Scientist: The target is a phosphatidylethanolamine-binding protein from hard ticks (Ixodidae): MATTEVGQKPAPQRSKSPATSPPPTKSLSAATLGAMEALVPDVIPKPAKQVLAVKFKNGVEAHMGNTLTCDQTSAAPESISFKGPSSAFYTVVMVDPDAPSRSSARLRYWRHWLVLNVPNSCDVKAGDTVTQYAGPSPPKGTGPHRYALIVYSQGTNRITERDASVPDARGMFNLNHFVTQNKLGDPLAVNYFVCERS

The starting design is an 81-residue minibinder: QSKYTVSRIDFSASAEEQLAQFRELLAEVRANPLLMADEAVRKLADDLQETLSAENPDKDAAEPGLFFALFAVEESEERNA

The predicted pose of the binder on its target:
Amino acid sequence: MATTEVGQKPAPQRSKSPATSPPPTKSLSAATLGAMEALVPDVIPKPAKQVLAVKFKNGVEAHMGNTLTCDQTSAAPESISFKGPSSAFYTVVMVDPDAPSRSSARLRYWRHWLVLNVPNSCDVKAGDTVTQYAGPSPPKGTGPHRYALIVYSQGTNRITERDASVPDARGMFNLNHFVTQNKLGDPLAVNYFVCERS
Amino acid sequence: QSKYTVSRIDFSASAEEQLAQFRELLAEVRANPLLMADEAVRKLADDLQETLSAENPDKDAAEPGLFFALFAVEESEERNA
Repeated sequence: MATTEVGQKPAPQRSKSPATSPPPTKSLSAATLGAMEALVPDVIPKPAKQVLAVKFKNGVEAHMGNTLTCDQTSAAPESISFKGPSSAFYTVVMVDPDAPSRSSARLRYWRHWLVLNVPNSCDVKAGDTVTQYAGPSPPKGTGPHRYALIVYSQGTNRITERDASVPDARGMFNLNHFVTQNKLGDPLAVNYFVCERS
Repeated sequence: QSKYTVSRIDFSASAEEQLAQFRELLAEVRANPLLMADEAVRKLADDLQETLSAENPDKDAAEPGLFFALFAVEESEERNA
């Protein structure tokens, strides 16, 4: 539950959240929706309805475009979190759309991580890793690169590594073809951070 | 039709074998004085050389450097065609 629906305008009445406080509603804030537009259409075809929670070592988190260091993100996230049907399996990817640079992205995408068959529990280690996590290491002098983490729903079907047809090389990964070939649909949840090696 | 292309790398091979192929291809680029006179090629070739010279180089950290360097070579060859 904690999601804002696309196209929801205030025109229809919505029940107000109870005064149990916490933090602002789990639906996307205007600032978060705006940050997600920065990935459209380079990485995702339209804004996703969820932000993927992404926590790296030492309490470091992705927050829709924040700057993180290569050292902070050198190991795979300790956890990710998203909501979806319990009967489904999920595909997790991390890609850099800015290869060799943001201004010249002719080597798009660089595939940093790809895990199939992740359960609804978000236990990525229970999935099938096709592309081992490789942290950001953009060549010096290429400017800041975005690193987008995307979760797709597989529905109730598992995908074998053979059927996924992921190339061995990480560069020039055709993300849209992969998504279409494996019938993954629109992204369920997305987050990103920016990293530069200078 | 560049002879300096990622298609020469067997990405299904072990990391050690891939690194050896990265070094061989980089050495060919560095031996070509026209390519090394191109600043974009030289900077990326030098960065990759530094990465590959580490005591235990990480193939996954070196791989972007190879792709970016060879792309710069392709652009350099197109400018001089």

How does it sit?

Colleague: All structures here are modeled, so every binding effect is a prediction rather than a measurement. The binder mainly uses helix 4, where E63, P64 and F67 gather around target W110, and F68 and F71 lie against target P100 and L107. Binder D47, D60 and E75 form salt bridges with target R197, R170 and R106, respectively.

Scientist: With that design as the baseline, does E78R weaken binding?

Colleague: No, predicted binding looks unaffected. On helix 4, E78 has no lasting target contact. Arginine brings a positive charge near target R106, apparently at little cost. The baseline stays.

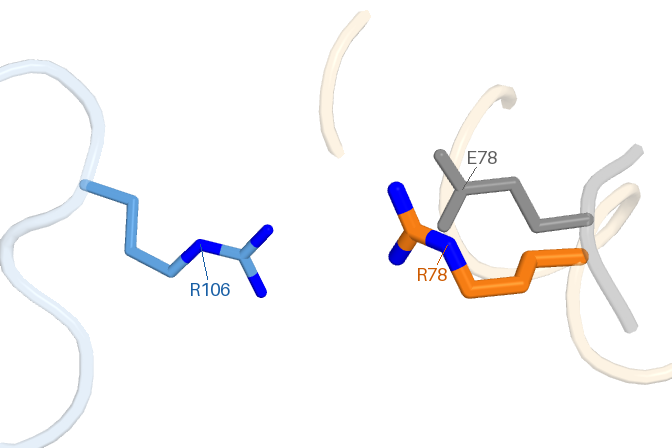
E78R beside target R106, with the old side chain gray, the new one orange and target residues blue. Throughout, dashed lines are the polar contacts of just the one model drawn; the text follows the consensus of the predictions, so the two can differ.

Scientist: To decide what to keep, should I expect D47E to bind worse than the baseline?

Colleague: Yes, it is predicted to bind worse. This helix 3 residue keeps its salt bridge with target R197. Elsewhere, binder F67 gains target L107, but D60 loses target A134 and F68 loses target T142 and H145. The longer acid may preserve its bridge by shifting the binder. D47 stays.

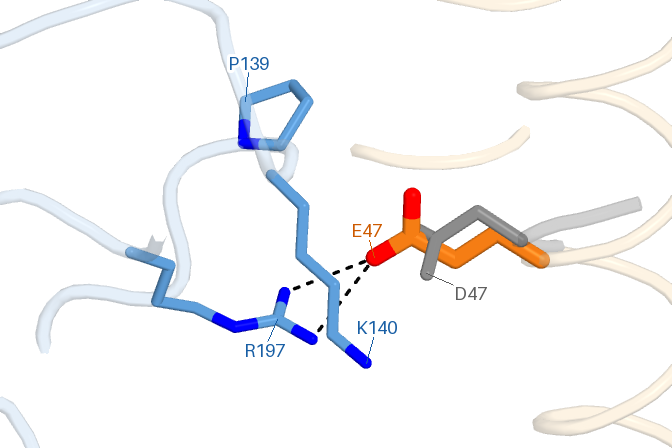
D47E with target P139, K140 and R197.

Scientist: Should L44V leave binding intact, or change it?

Colleague: It should change it for the worse, so L44 stays. From helix 3, leucine grazes target P139, while the shorter valine makes no consistent contact. Binder F67 gains target L107 and E74 bridges to target R106, but F68 again loses target T142 and H145. Leucine may help position helix 4.

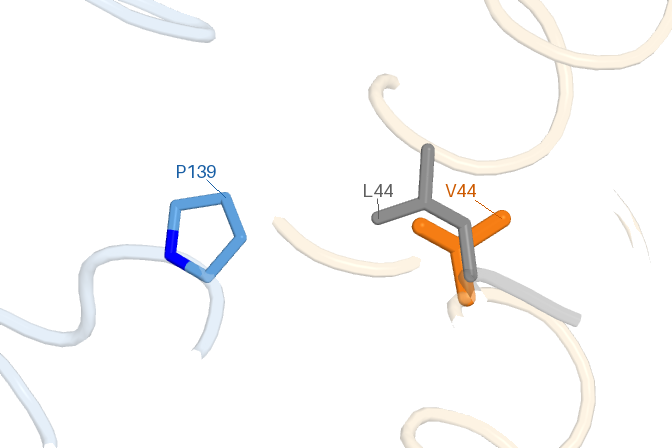
L44V with target P139.

Scientist: Is F11H predicted to improve on the baseline?

Colleague: Yes, it is a predicted improvement, and it enters the baseline. Both rings at this loop position rest against target D168 and A169. The more polar histidine may suit that aspartate better. However, binder E63 loses its packing and backbone hydrogen bond with target R170, so the contacts don't readily explain the gain.

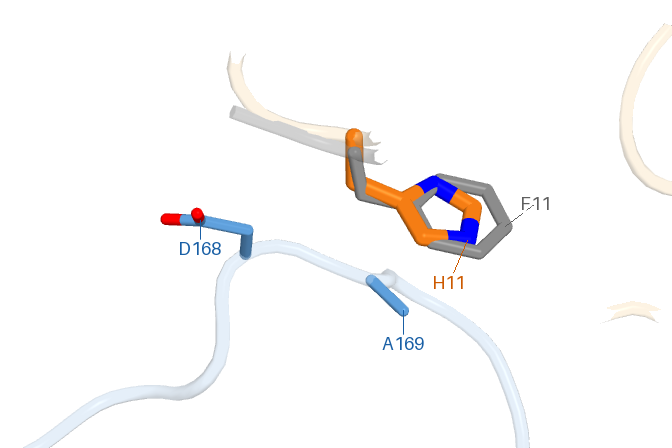
F11H with target D168 and A169.

Scientist: Does F68Q weaken binding?

Colleague: Yes, the predicted loss is large. From helix 4, F68 nestles among target A99, P100, L107, P139 and H145. The glutamine variant has no reliable placement on the target, plausibly because a polar amide is a poor match for this largely nonpolar patch. F68 stays.

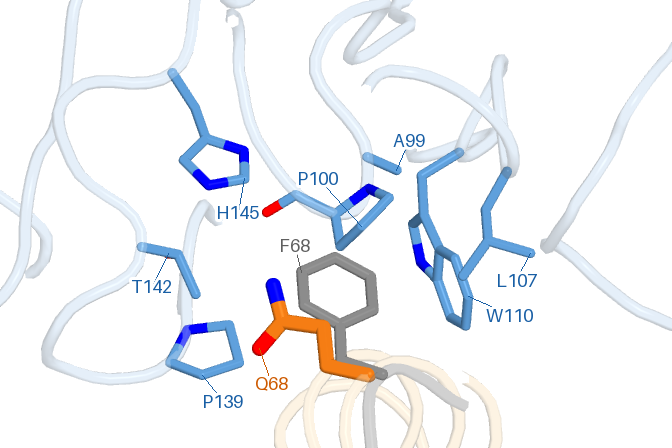
F68Q laid onto the baseline's pose, with target A99, P100, L107, P139 and H145.

Scientist: Should F68I bind worse than the baseline?

Colleague: Yes, far worse by prediction, and its placement is also uncertain. Isoleucine is nonpolar, but shorter and branched. Together, these two trials suggest that the patch needs the size and flat shape of the ring as well as its hydrophobicity. The baseline keeps F68.

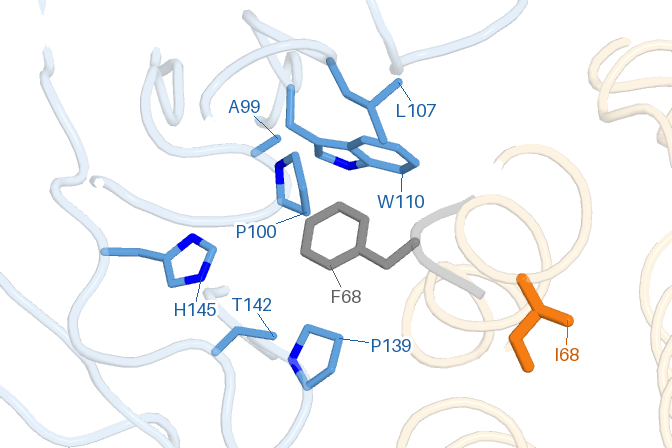
F68I laid onto the baseline's pose, with target A99, P100, L107, P139 and H145.

Scientist: Should I expect D60P to preserve binding or alter it?

Colleague: Expect a large change for the worse. D60, early in helix 4, touches target A134 and pairs with target R170. With proline, no convincing bound arrangement emerges. It removes the charge and constrains the backbone, and this trial cannot separate those effects. D60 stays.

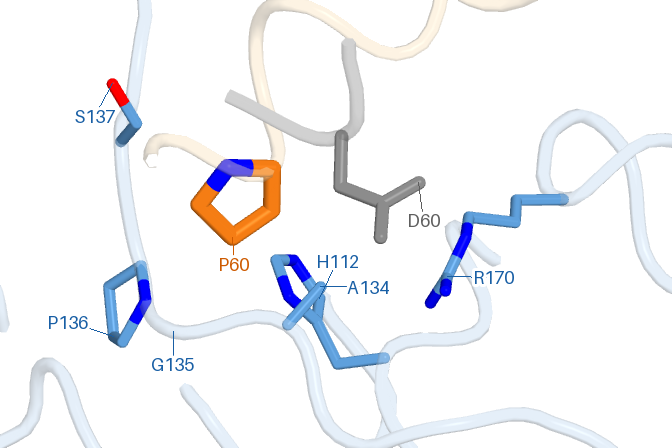
D60P with target residues including A134 and R170.

Scientist: Is E63D an improvement?

Colleague: No, it is a large predicted step backward, so E63 stays. This helix 4 glutamate lies against target W110, while the aspartate variant cannot be placed with confidence. Since the charge is unchanged, shorter reach or aspartate's lower helix preference may be responsible.

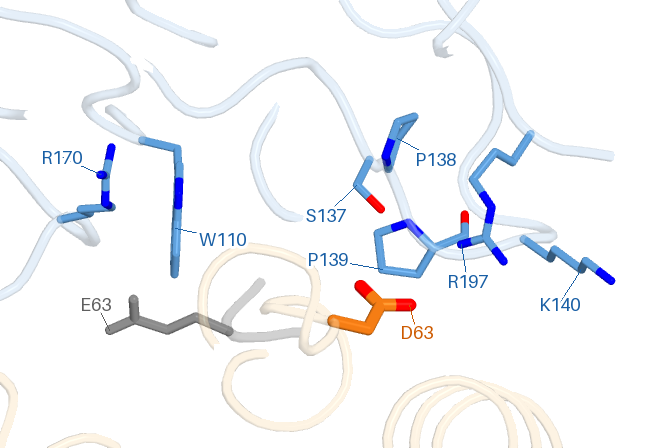
E63D laid onto the baseline's pose, with target residues including W110 and R170.

Scientist: Does D47S weaken binding?

Colleague: Yes, sharply, according to the prediction. In the baseline, D47 leans on target K140 and bridges to target R197. Serine only brushes those two and target P139. Taken with D47E, this suggests that both the charge and the length of aspartate matter, and it remains.

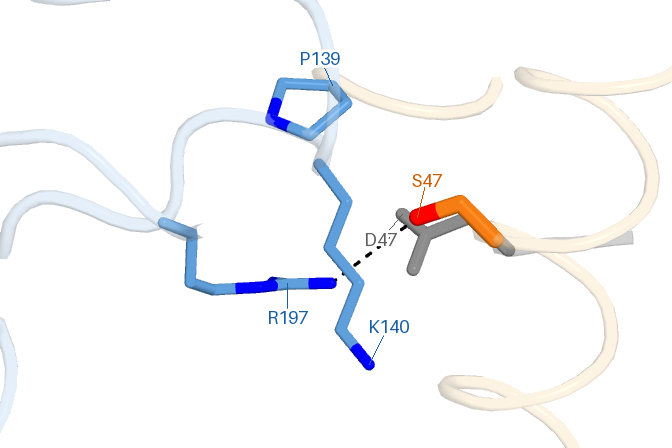
D47S with target P139, K140 and R197.

Scientist: In choosing what to keep, should I count on P64K binding worse than the baseline?

Colleague: No, it should bind better, and it becomes the baseline. Proline in helix 4 contacts only target W110. Lysine retains that contact, forms a salt bridge with target D96 and hydrogen-bonds to target H112 and Y147, although binder A61 loses a backbone hydrogen bond to target S137. Lysine seems well suited because its hydrocarbon stem can lie along the tryptophan while its charged tip reaches polar partners.

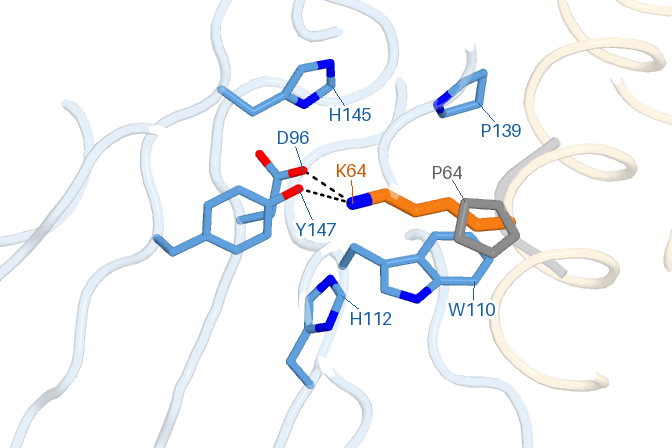
P64K with target D96, W110, H112 and Y147.

Scientist: Would K64E leave binding intact, or change it?

Colleague: The modeled change is for the worse. Glutamate still touches target W110, but loses both hydrogen bonds and puts a negative charge near target D96. Binder L44 gains contact with target P139, apparently without compensating. The reversal supports a role for positive charge here, and K64 stays.

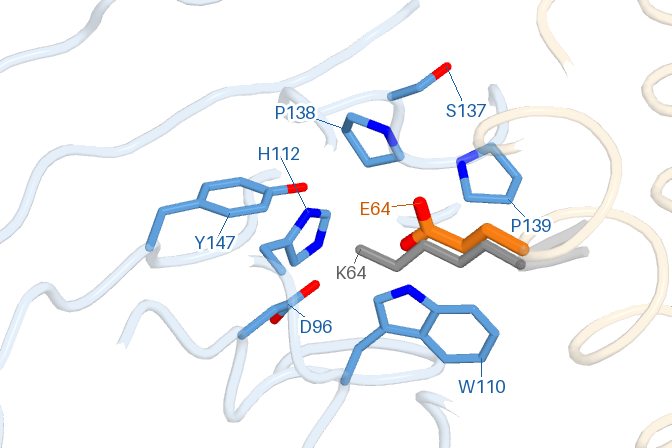
K64E with target D96, W110, H112 and Y147.

Scientist: Is G65R predicted to improve on the baseline?

Colleague: No, the two come out roughly equal. Glycine in helix 4 hardly reaches target P139. Arginine contacts target P139 and R197 and hydrogen-bonds to the backbone of target S137, while binder L44 also gains P139. Against that, the two arginines share a charge and binder F68 loses target L107. The effects may cancel, and G65 stays.

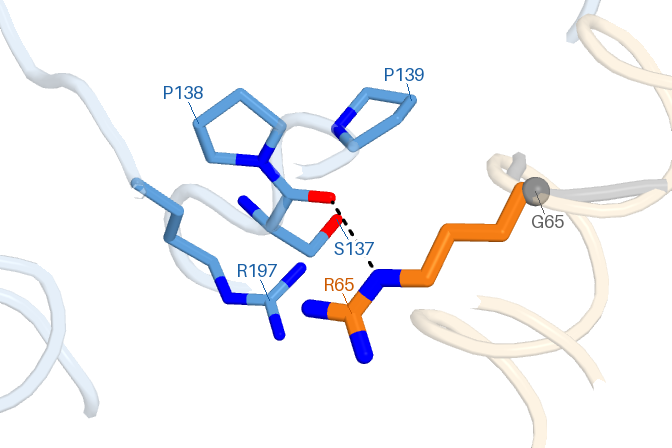
G65R with target S137, P138, P139 and R197.

Scientist: Does F71D weaken binding?

Colleague: No, it strengthens predicted binding and joins the baseline. On helix 4, phenylalanine lies against target P100, R106 and L107. Aspartate gives up P100, keeps L107 and forms a salt bridge with R106, which binder E75 now also packs against. Pairing with that arginine's charge seems worth more than covering it with a ring.

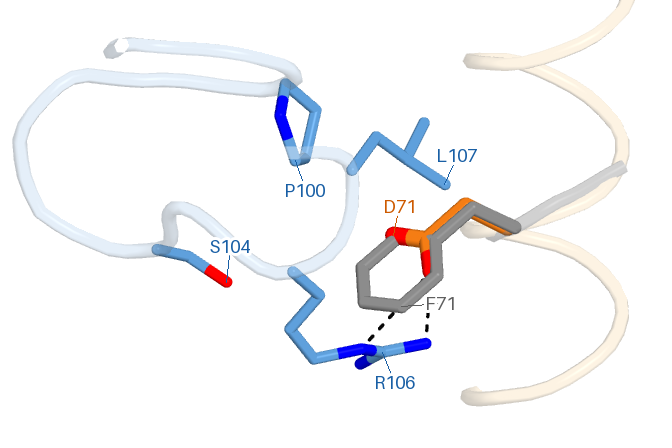
F71D with target P100, S104, R106 and L107.

Scientist: Should the E75H variant bind worse than the baseline?

Colleague: No, it should bind about the same. Histidine at this helix 4 position still rests against target R106, with a hydrogen bond replacing the salt bridge. With binder D71 already pairing with that arginine, a second charge may be dispensable. The baseline keeps E75.

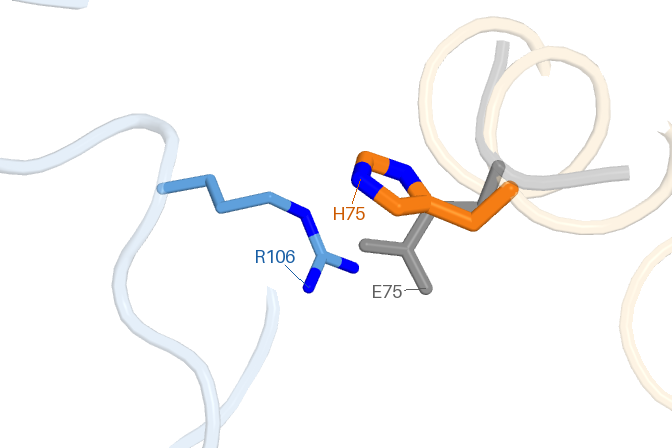
E75H with target R106.

Scientist: Should I expect E63Y to leave binding as it is?

Colleague: Expect it to worsen. Tyrosine contacts target W110, as glutamate does. Binder L44 and D47 gain target P139 and F67 gains target L107, but H11 loses target A169 and F68 loses target T142. The bulky ring may nudge the binder aside. Since aspartate also fares badly, glutamate's dimensions may fit best, and it stays.

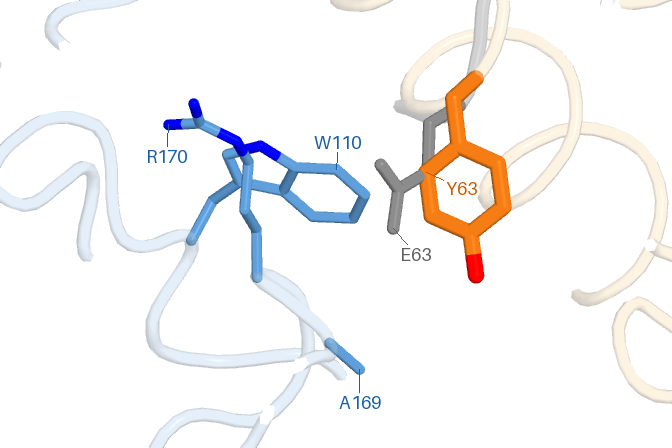
E63Y with target W110, A169 and R170.

Scientist: Is F67R an improvement on the baseline?

Colleague: No, it is predicted to be far worse, so F67 stays. This helix 4 ring spans target W110 and G171, whereas arginine keeps only W110. Binder L44 and D47 gain target P139 and F68 gains W110, while binder H11, E63 and F68 lose target A169, W110 and T142, respectively. A flexible, charged chain probably cannot seat the helix as the ring does.

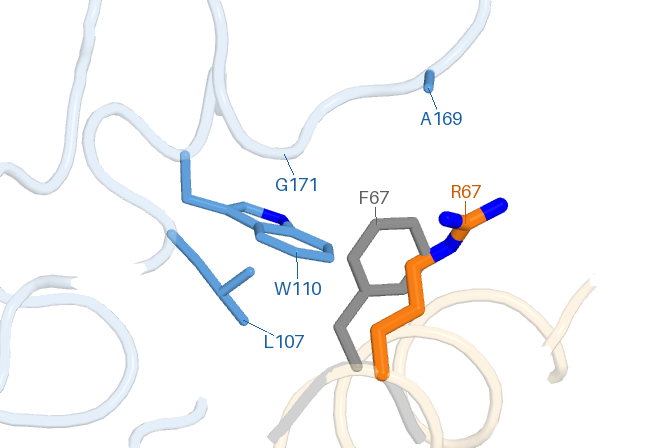
F67R with target L107, W110, A169 and G171.

Scientist: Which design is best overall?

Colleague: The one carrying the mutations F11H, P64K and F71D. Its interface is modeled with confidence, and it is predicted to bind far better than the start: QSKYTVSRIDHSASAEEQLAQFRELLAEVRANPLLMADEAVRKLADDLQETLSAENPDKDAAEKGLFFALDAVEESEERNA

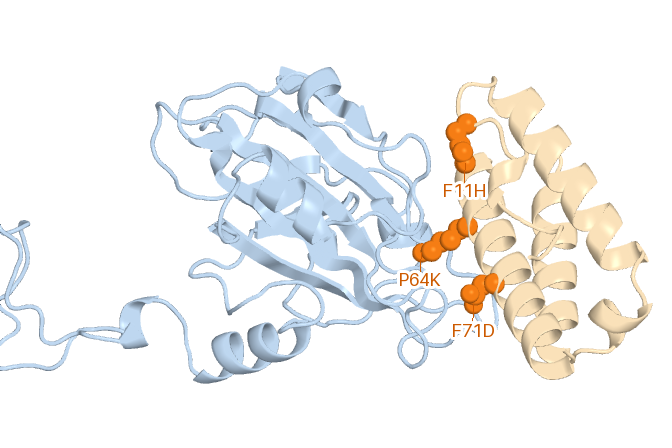
The final complex, with the target pale blue, the binder pale orange and the side chains changed by F11H, P64K and F71D as orange spheres.

Scientist: What does this target want from a binder?

Colleague: The predictions favor a helix with phenylalanines at binder positions 67 and 68, covering target W110 and the patch around target P100. Around them, they favor matched charges: lysine at 64 for target D96, and aspartates at 47, 60 and 71 for target R197, R170 and R106. They also prefer binder E63, L44 and H11 to the alternatives tried, while positions 65, 75 and 78 each tolerate the one substitution made.

They argue against replacing either central ring, putting proline at 60 or an acid at 64, shortening L44, or resizing the acids at 47 and 63, even when the charge is preserved.